Our target is PanD regulatory factor, a bacterial protein, and our binder is a nanobody.

The target sequence is: MDITIVQAKPVDAEDILLLQQMAYQSEALLYQDDSIPALQQTLESLRAQFTNTLLLKASLAEGRIVGSVRGHVVGNTCHVGRLIVHPNFQRRGIGSDLLNALERQFPDITRFELFTGHKSAGNLRLYRRHGYQEYRREPIHAGLTMIYLEKHQTRT

The starting nanobody, numbered sequentially along its chain, is: QVQLQESGGGSVQAGGSLTLSCAASGYIFYRGAIGWFRQAPGKENEGVAAIEVGDFATTYADSVKGRFTISRDNAKDTVYLRMNSLKPEDTAIYYCASGTTLLLDPSKRKYWGQGTQVTVSS

Modelled complex:
Amino acid sequence: MDITIVQAKPVDAEDILLLQQMAYQSEALLYQDDSIPALQQTLESLRAQFTNTLLLKASLAEGRIVGSVRGHVVGNTCHVGRLIVHPNFQRRGIGSDLLNALERQFPDITRFELFTGHKSAGNLRLYRRHGYQEYRREPIHAGLTMIYLEKHQTRT
Amino acid sequence: QVQLQESGGGSVQAGGSLTLSCAASGYIFYRGAIGWFRQAPGKENEGVAAIEVGDFATTYADSVKGRFTISRDNAKDTVYLRMNSLKPEDTAIYYCASGTTLLLDPSKRKYWGQGTQVTVSS
Repeated sequence: MDITIVQAKPVDAEDILLLQQMAYQSEALLYQDDSIPALQQTLESLRAQFTNTLLLKASLAEGRIVGSVRGHVVGNTCHVGRLIVHPNFQRRGIGSDLLNALERQFPDITRFELFTGHKSAGNLRLYRRHGYQEYRREPIHAGLTMIYLEKHQTRT
Repeated sequence: QVQLQESGGGSVQAGGSLTLSCAASGYIFYRGAIGWFRQAPGKENEGVAAIEVGDFATTYADSVKGRFTISRDNAKDTVYLRMNSLKPEDTAIYYCASGTTLLLDPSKRKYWGQGTQVTVSS
């Protein structure tokens, strides 16, 4: 199985949005919350996001997008978000490869940060394996605590 | 409890610029999108722009695209609305509001600031 990771372009937005909606269904169920912004993003909003956010796509050889990740830079921090892998392609290292590829796009950034829910065990294991460390917790409601993680890096 | 405080309103001539700030506190950030809404005299409240707290995804009303920019500073828990090329029809009370939606629908917003006046003269 050959996976190619490259920068996504606005023409990819519809396919990425469909993947996003599919991937976030399990998160909505896990936290009993179908009103999360990831499920409400419009195609127009996603297309506009390309102007100030780096999106990567993971594609099969035939061009099908099976994974994506985003990085948005503020100051010396890259905010990592929307790390998604198609359910049928999980547990194959695609999420790890996407995260590595995104970080390599920002060699001058000194800090990466992200967040995930406390029940998202797979995400937490992935981020910790990549050197992210928890720096903040934020209780949202009885079923959800938000875990914020960061990774520092040395730039040249 | 979520609290929102707007600042940066004022008077400016057409073609001018202003930047509004919305200081946000509370713990609805993961689910939240903070939006700017405005109400001109005799008009209904309308959405202007919104930004997702966690992902920085944005949406804009057609009437402000290309002129207004919404942004966020995680370190200060503050959302900004940079308004360029202002027109007299941008005159309104501007509110920041928080909710669980990126949509520009005032009925979907739970927490509201007190508002800041923007006046654009010819």

The site spans a loop and helical stretch of the target, roughly Asp33 to Asn52, and neighboring strands bearing Phe115, Ile140 and Met146, with Arg82 nearby. Every structure and binding change we discuss comes from prediction, not from the lab.

## Variant 1: Asp55Ser

We begin with Asp55Ser in CDR2, whose predicted binding is weaker than that of the starting design. Asp55 forms salt bridges with target Arg70 and Arg82 and hydrogen-bonds to Gln49. With the short, neutral serine, the binder cannot be placed reliably, perhaps because those links are missing.

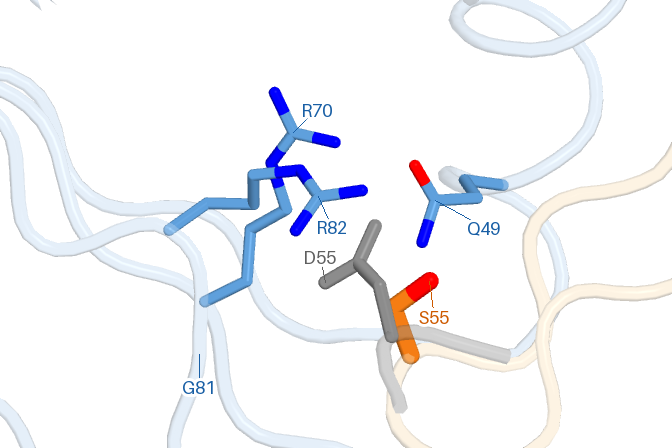
Asp55Ser near target Gln49, Arg70 and Arg82, with the old side chain gray, the new one orange and target residues blue. Only one of the repeated predictions is pictured each time, with dashes for its possible hydrogen bonds; the text counts only contacts that most of the models share.

## Variant 2: Tyr30Ser/Arg31Glu/Asp55Gln/Thr100Arg

Tyr30Ser/Arg31Glu/Asp55Gln/Thr100Arg, compared with the start, is predicted to enhance affinity. In CDR1, Tyr30 lies against target Ile36, Ile140, Leu144 and Met146, whereas serine sits against Phe115, Met146 and Tyr148, with a backbone hydrogen bond to the last. Arg100 in CDR3 takes over Arg31's bonds to target Asp33 and Ser35, while Glu31 rests on Ile36 and Met146. Gln55 gives up the salt bridges but stays against target Arg82.

We cannot divide the credit here, and all four mutations go forward.

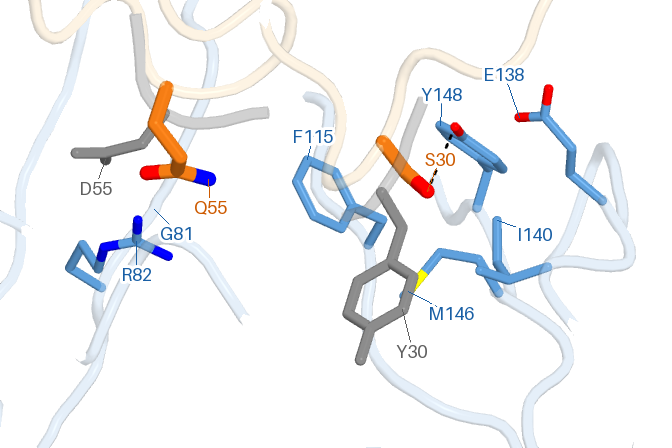
Tyr30Ser and Asp55Gln among target Arg82, Phe115, Ile140, Met146 and Tyr148.

## Variant 3: Glu31Arg/Gly54Ser/Gln55Asp/Thr101Ser

Introducing Glu31Arg/Gly54Ser/Gln55Asp/Thr101Ser lowers predicted affinity relative to the best design so far. Arg31 pairs with target Glu27, Asp55 regains its salt bridges, and Ser54 meets target Phe115. Position 101, however, loses a hydrogen bond to target Gln40. No single mutation can be blamed, but extra salt bridges clearly guarantee nothing.

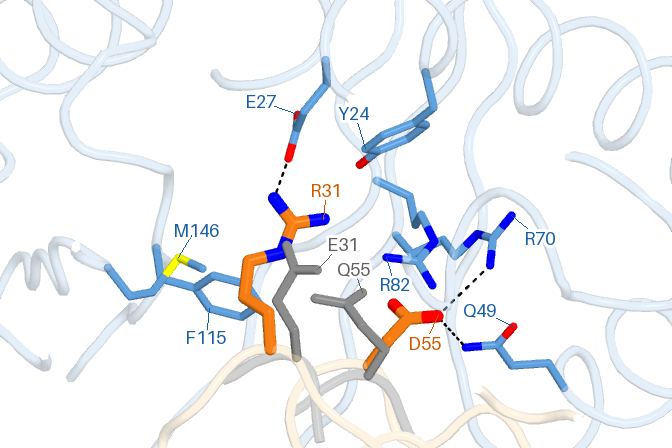
Glu31Arg and Gln55Asp with target Glu27, Gln49, Arg70, Arg82 and Met146.

## Variant 4: Tyr27Phe/Ile28Ser/Gly54Ser/Leu102Arg

Next is Tyr27Phe/Ile28Ser/Gly54Ser/Leu102Arg, whose computed binding is far weaker. Beforehand, Ile28 makes a backbone hydrogen bond to target Glu138, and the other three only graze the surface. Afterward there is no dependable docking, so contacts cannot identify the cause.

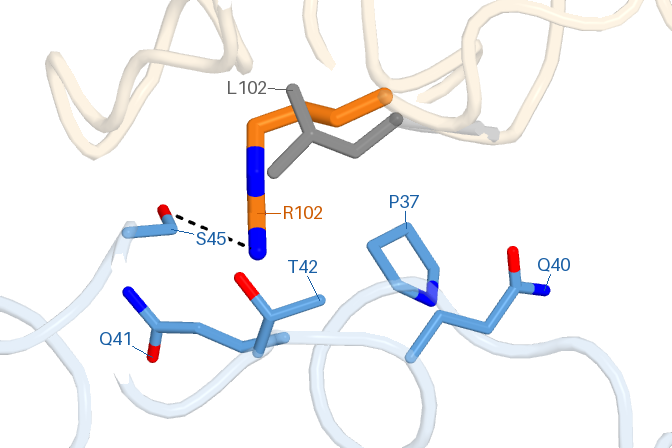
Leu102Arg beside target Gln40, Thr42 and Ser45.

## Variant 5: Leu102Asp

Leu102Asp, compared with the best design so far, is predicted to enhance affinity. In CDR3, leucine merely brushes target Gln40 and Ser45, while aspartate hydrogen-bonds to Ser45. This polar patch seems to suit a short hydrogen-bond acceptor, although contacts elsewhere shift too. We keep Asp102.

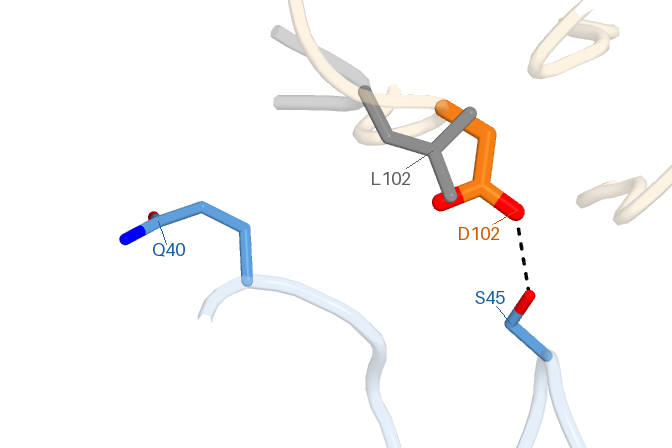
Leu102Asp beside target Gln40 and Ser45.

## Variant 6: Glu31Leu

Introducing Glu31Leu lowers predicted affinity. You might expect otherwise, since leucine removes a negative charge near target Asp33 and adds Leu144 to the existing contacts with Ile140 and Met146. Binder Ser30 does lose touch with target Phe115, but the contacts offer no firm explanation.

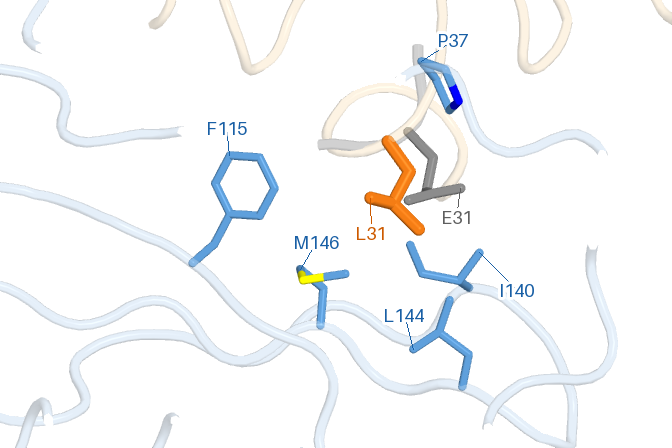
Glu31Leu near target Ile140, Leu144 and Met146.

## Variant 7: Leu103Gln

For Leu103Gln, modelled binding is stronger than that of the best design so far. Leucine hardly reaches target Thr42. Glutamine settles against it and hydrogen-bonds to the backbone of Gln40, while binder Arg100 recovers a bond to target Ser35. Again, a polar CDR3 side chain appears to find a partner that leucine cannot use. Gln103 stays.

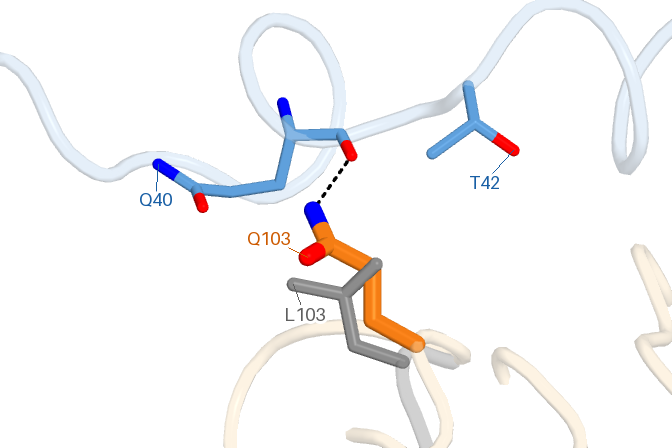
Leu103Gln beside target Gln40 and Thr42.

## Variant 8: Thr101Tyr

Thr101Tyr is predicted to reduce affinity sharply. Threonine rests against target Gln40, whereas tyrosine lies on Pro37, and CDR1 loses contacts with target Ile140 and Met146. The bulky ring may be nudging the whole binder out of position.

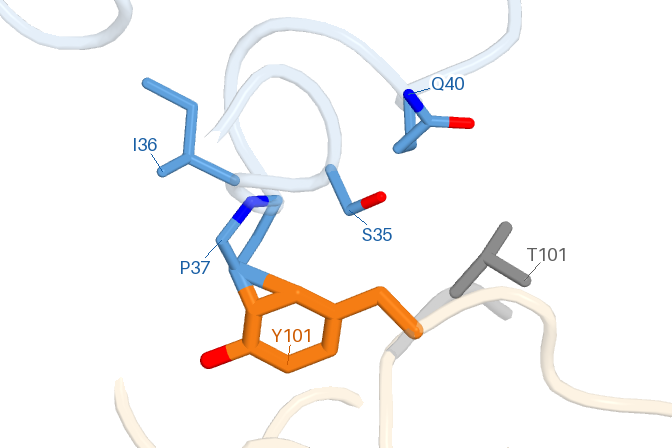
Thr101Tyr near target Pro37 and Gln40.

## Variant 9: Ala57Lys

Introducing Ala57Lys greatly lowers predicted affinity. This CDR2 alanine lightly touches target Gln41, Ser45 and Gln49, and with lysine no trustworthy pose emerges. There may be too little room against the helix for a long, charged side chain.

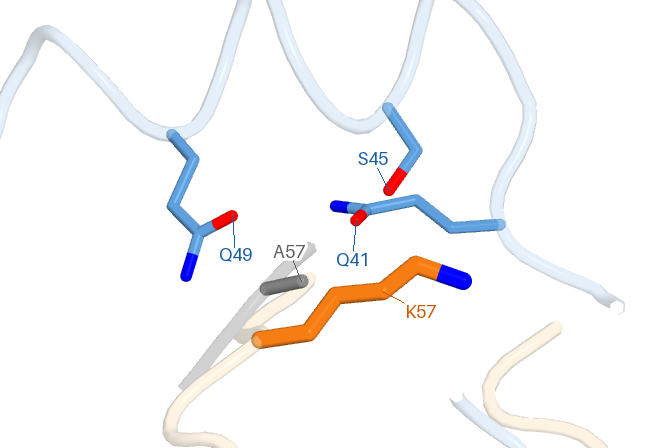
Ala57Lys facing target Gln41, Ser45 and Gln49.

## Variant 10: Gly54Ser

Now we take Gly54Ser alone, and its computed binding is weaker. Glycine skims target Phe115, serine presses against it, and binder Phe56 gains a backbone hydrogen bond to target Asn52. Those gains don't explain the result. Perhaps CDR2 needs glycine's flexibility here.

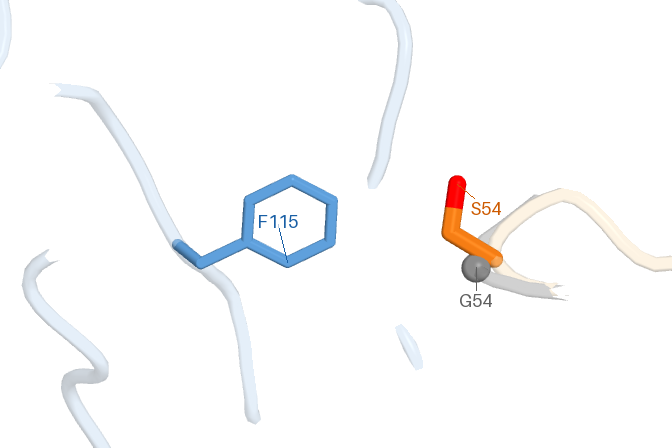
Gly54Ser beside target Phe115.

## Variant 11: Arg100Pro

Arg100Pro, compared with the best design so far, is predicted to reduce affinity substantially. Arginine forms a salt bridge with target Asp33 and a hydrogen bond with Ser35, while proline only leans on Ser35. The lost bonds are a likely cause, though proline also constrains the backbone.

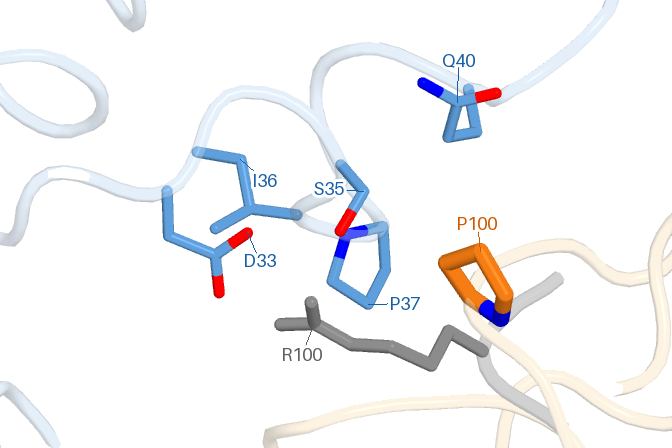
Arg100Pro near target Asp33, Ser35 and Pro37.

## Variant 12: Arg100Leu

Introducing Arg100Leu also lowers predicted affinity by a wide margin. Leucine contacts target Ser35 and Pro37, but both polar bonds disappear, as do CDR1 contacts with target Ile140 and Phe115. Leucine lacks proline's rigidity, so the missing arginine looks like the shared problem.

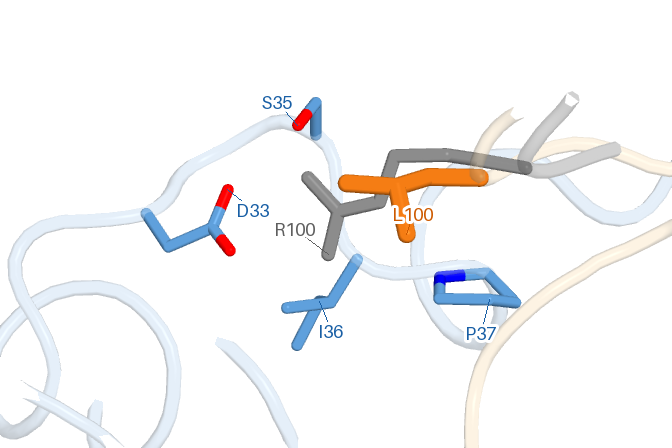
Arg100Leu near target Asp33, Ser35 and Pro37.

## Variant 13: Tyr27Trp/Glu52Asn/Gly54Asp/Thr101Ser

With Tyr27Trp/Glu52Asn/Gly54Asp/Thr101Ser, modelled binding is far weaker. The salt bridge to target Arg82 passes from Glu52 to Asp54. Neither Trp27 nor Asn52 holds a consistent contact, and Ser101 loosens against target Gln40. The binder shifts, and CDR1 loses contacts with target Phe115, Ile140 and Met146. Any of the four mutations could contribute.

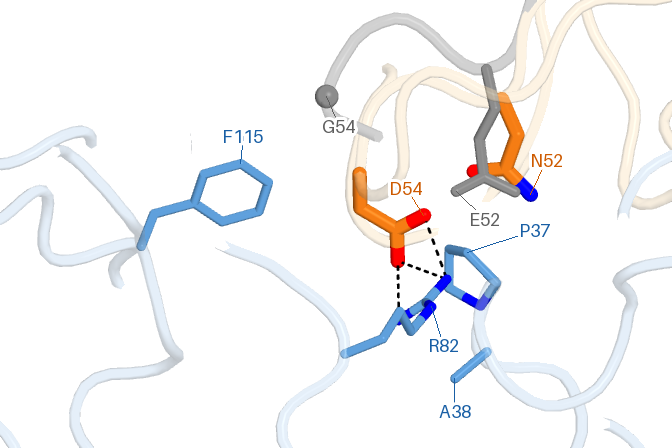
Gly54Asp and Glu52Asn near target Pro37, Arg82 and Phe115.

## Variant 14: Phe29His

Phe29His, compared with the best design so far, is predicted to enhance affinity. Phenylalanine only grazes target Glu138 and Tyr148. With histidine, binder residues 29 and 30 both make backbone hydrogen bonds to Glu138, and Ser30 nestles against Tyr148. Because the new bonds use the backbone, histidine may help by letting CDR1 settle against the strand. We carry His29 forward.

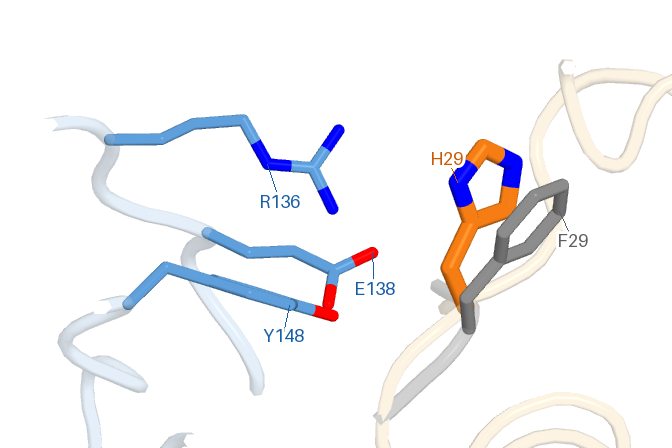
Phe29His near target Arg136, Glu138 and Tyr148.

## Variant 15: Arg100Thr

Introducing Arg100Thr, which restores the starting residue, lowers predicted affinity. Threonine hydrogen-bonds to target Gln40 but gives up Asp33 and Ser35, and CDR1 sheds some packing. All three replacements for arginine lose the Asp33 salt bridge, which suggests that it matters.

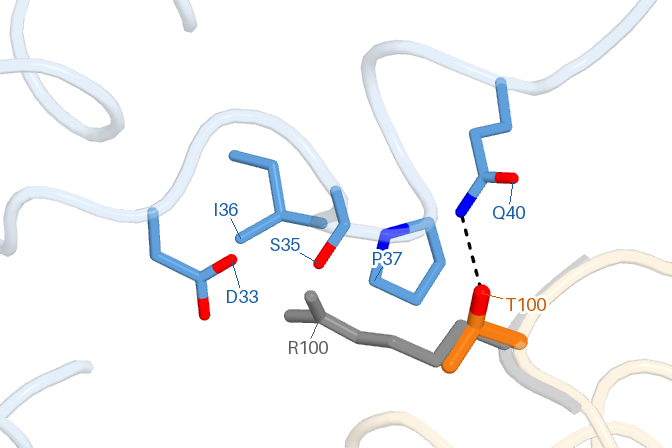
Arg100Thr near target Asp33, Ser35 and Gln40.

## Variant 16: Gln55Asp

Here we isolate another reversion, Gln55Asp, and its computed binding is weaker. Both residues contact target Gln49 and Arg82, and aspartate adds salt bridges to Arg70 and Arg82. Yet binder His29 and Ser30 lose their hydrogen bonds to target Glu138. The local gain may come at the expense of CDR1's fit.

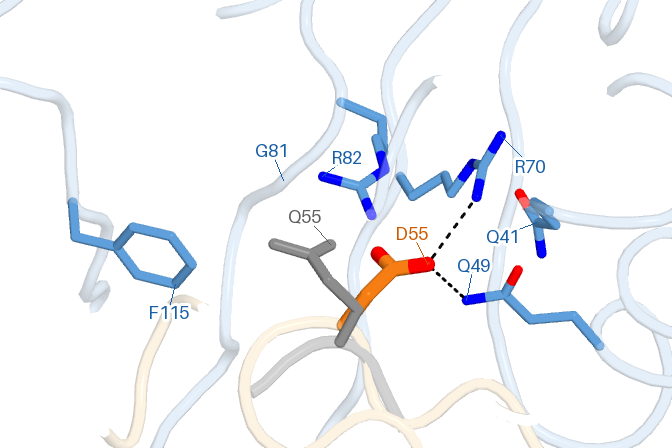
Gln55Asp with target Gln49, Arg70 and Arg82.

## Variant 17: Glu31Leu

Glu31Leu, now tried with Gln103 and His29 present, is predicted to preserve affinity. Leucine keeps the contacts with target Pro37 and Met146, adds Ile140 and removes the like charge near Asp33. Even so, it offers no clear advantage, and Glu31 stays. Notice that the same mutation fares differently as its surroundings change.

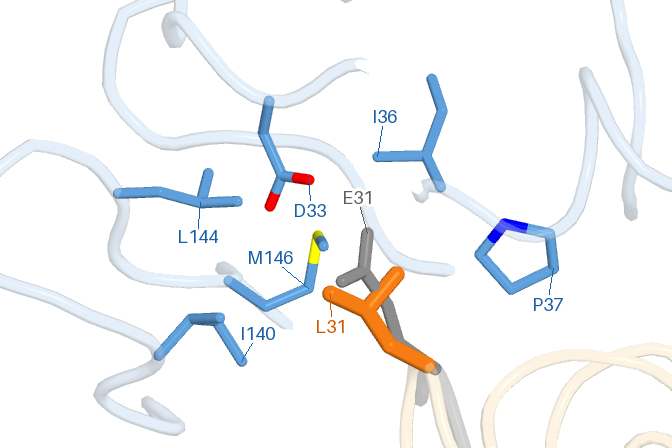
Glu31Leu near target Asp33, Pro37, Ile140 and Met146.

## What the target wants

The best design overall is variant 14, carrying Phe29His/Tyr30Ser/Arg31Glu/Asp55Gln/Thr100Arg/Leu102Asp/Leu103Gln. Its interface is confidently modelled, and its predicted binding is far stronger than the starting design's.

Its sequence is: QVQLQESGGGSVQAGGSLTLSCAASGYIHSEGAIGWFRQAPGKENEGVAAIEVGQFATTYADSVKGRFTISRDNAKDTVYLRMNSLKPEDTAIYYCASGRTDQLDPSKRKYWGQGTQVTVSS

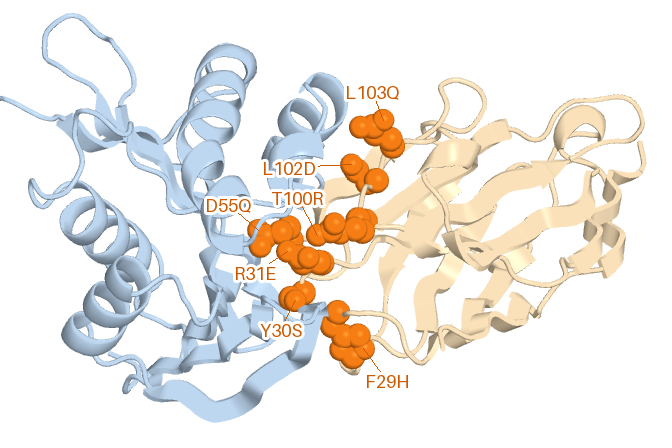
The whole final complex, with the target pale blue, the binder pale orange and side chains that differ from the start as orange spheres.

The predictions favor a polar CDR3: arginine at 100 for target Asp33 and Ser35, a compact threonine at 101 against Gln40, aspartate at 102 for Ser45, and glutamine at 103 for the Gln40 backbone.

In CDR1, they favor His29, with its backbone and Ser30 bonding to target Glu138. Ile28 covers target Ile140, and Ser30 fits against Phe115, Met146 and Tyr148, although neither position is tested alone.

In CDR2, they favor Gly54, Ala57 and glutamine at 55 beside target Gln49 and Arg82. Glu52 supplies a salt bridge to Arg82, and Phe56 lies on target His72, Val74 and His79, again without individual tests.

They argue against replacing Arg100, adding bulk at 57 or 101, and giving position 54 a side chain. Above all, they warn against an extra salt bridge or hydrophobic contact that costs another loop its fit.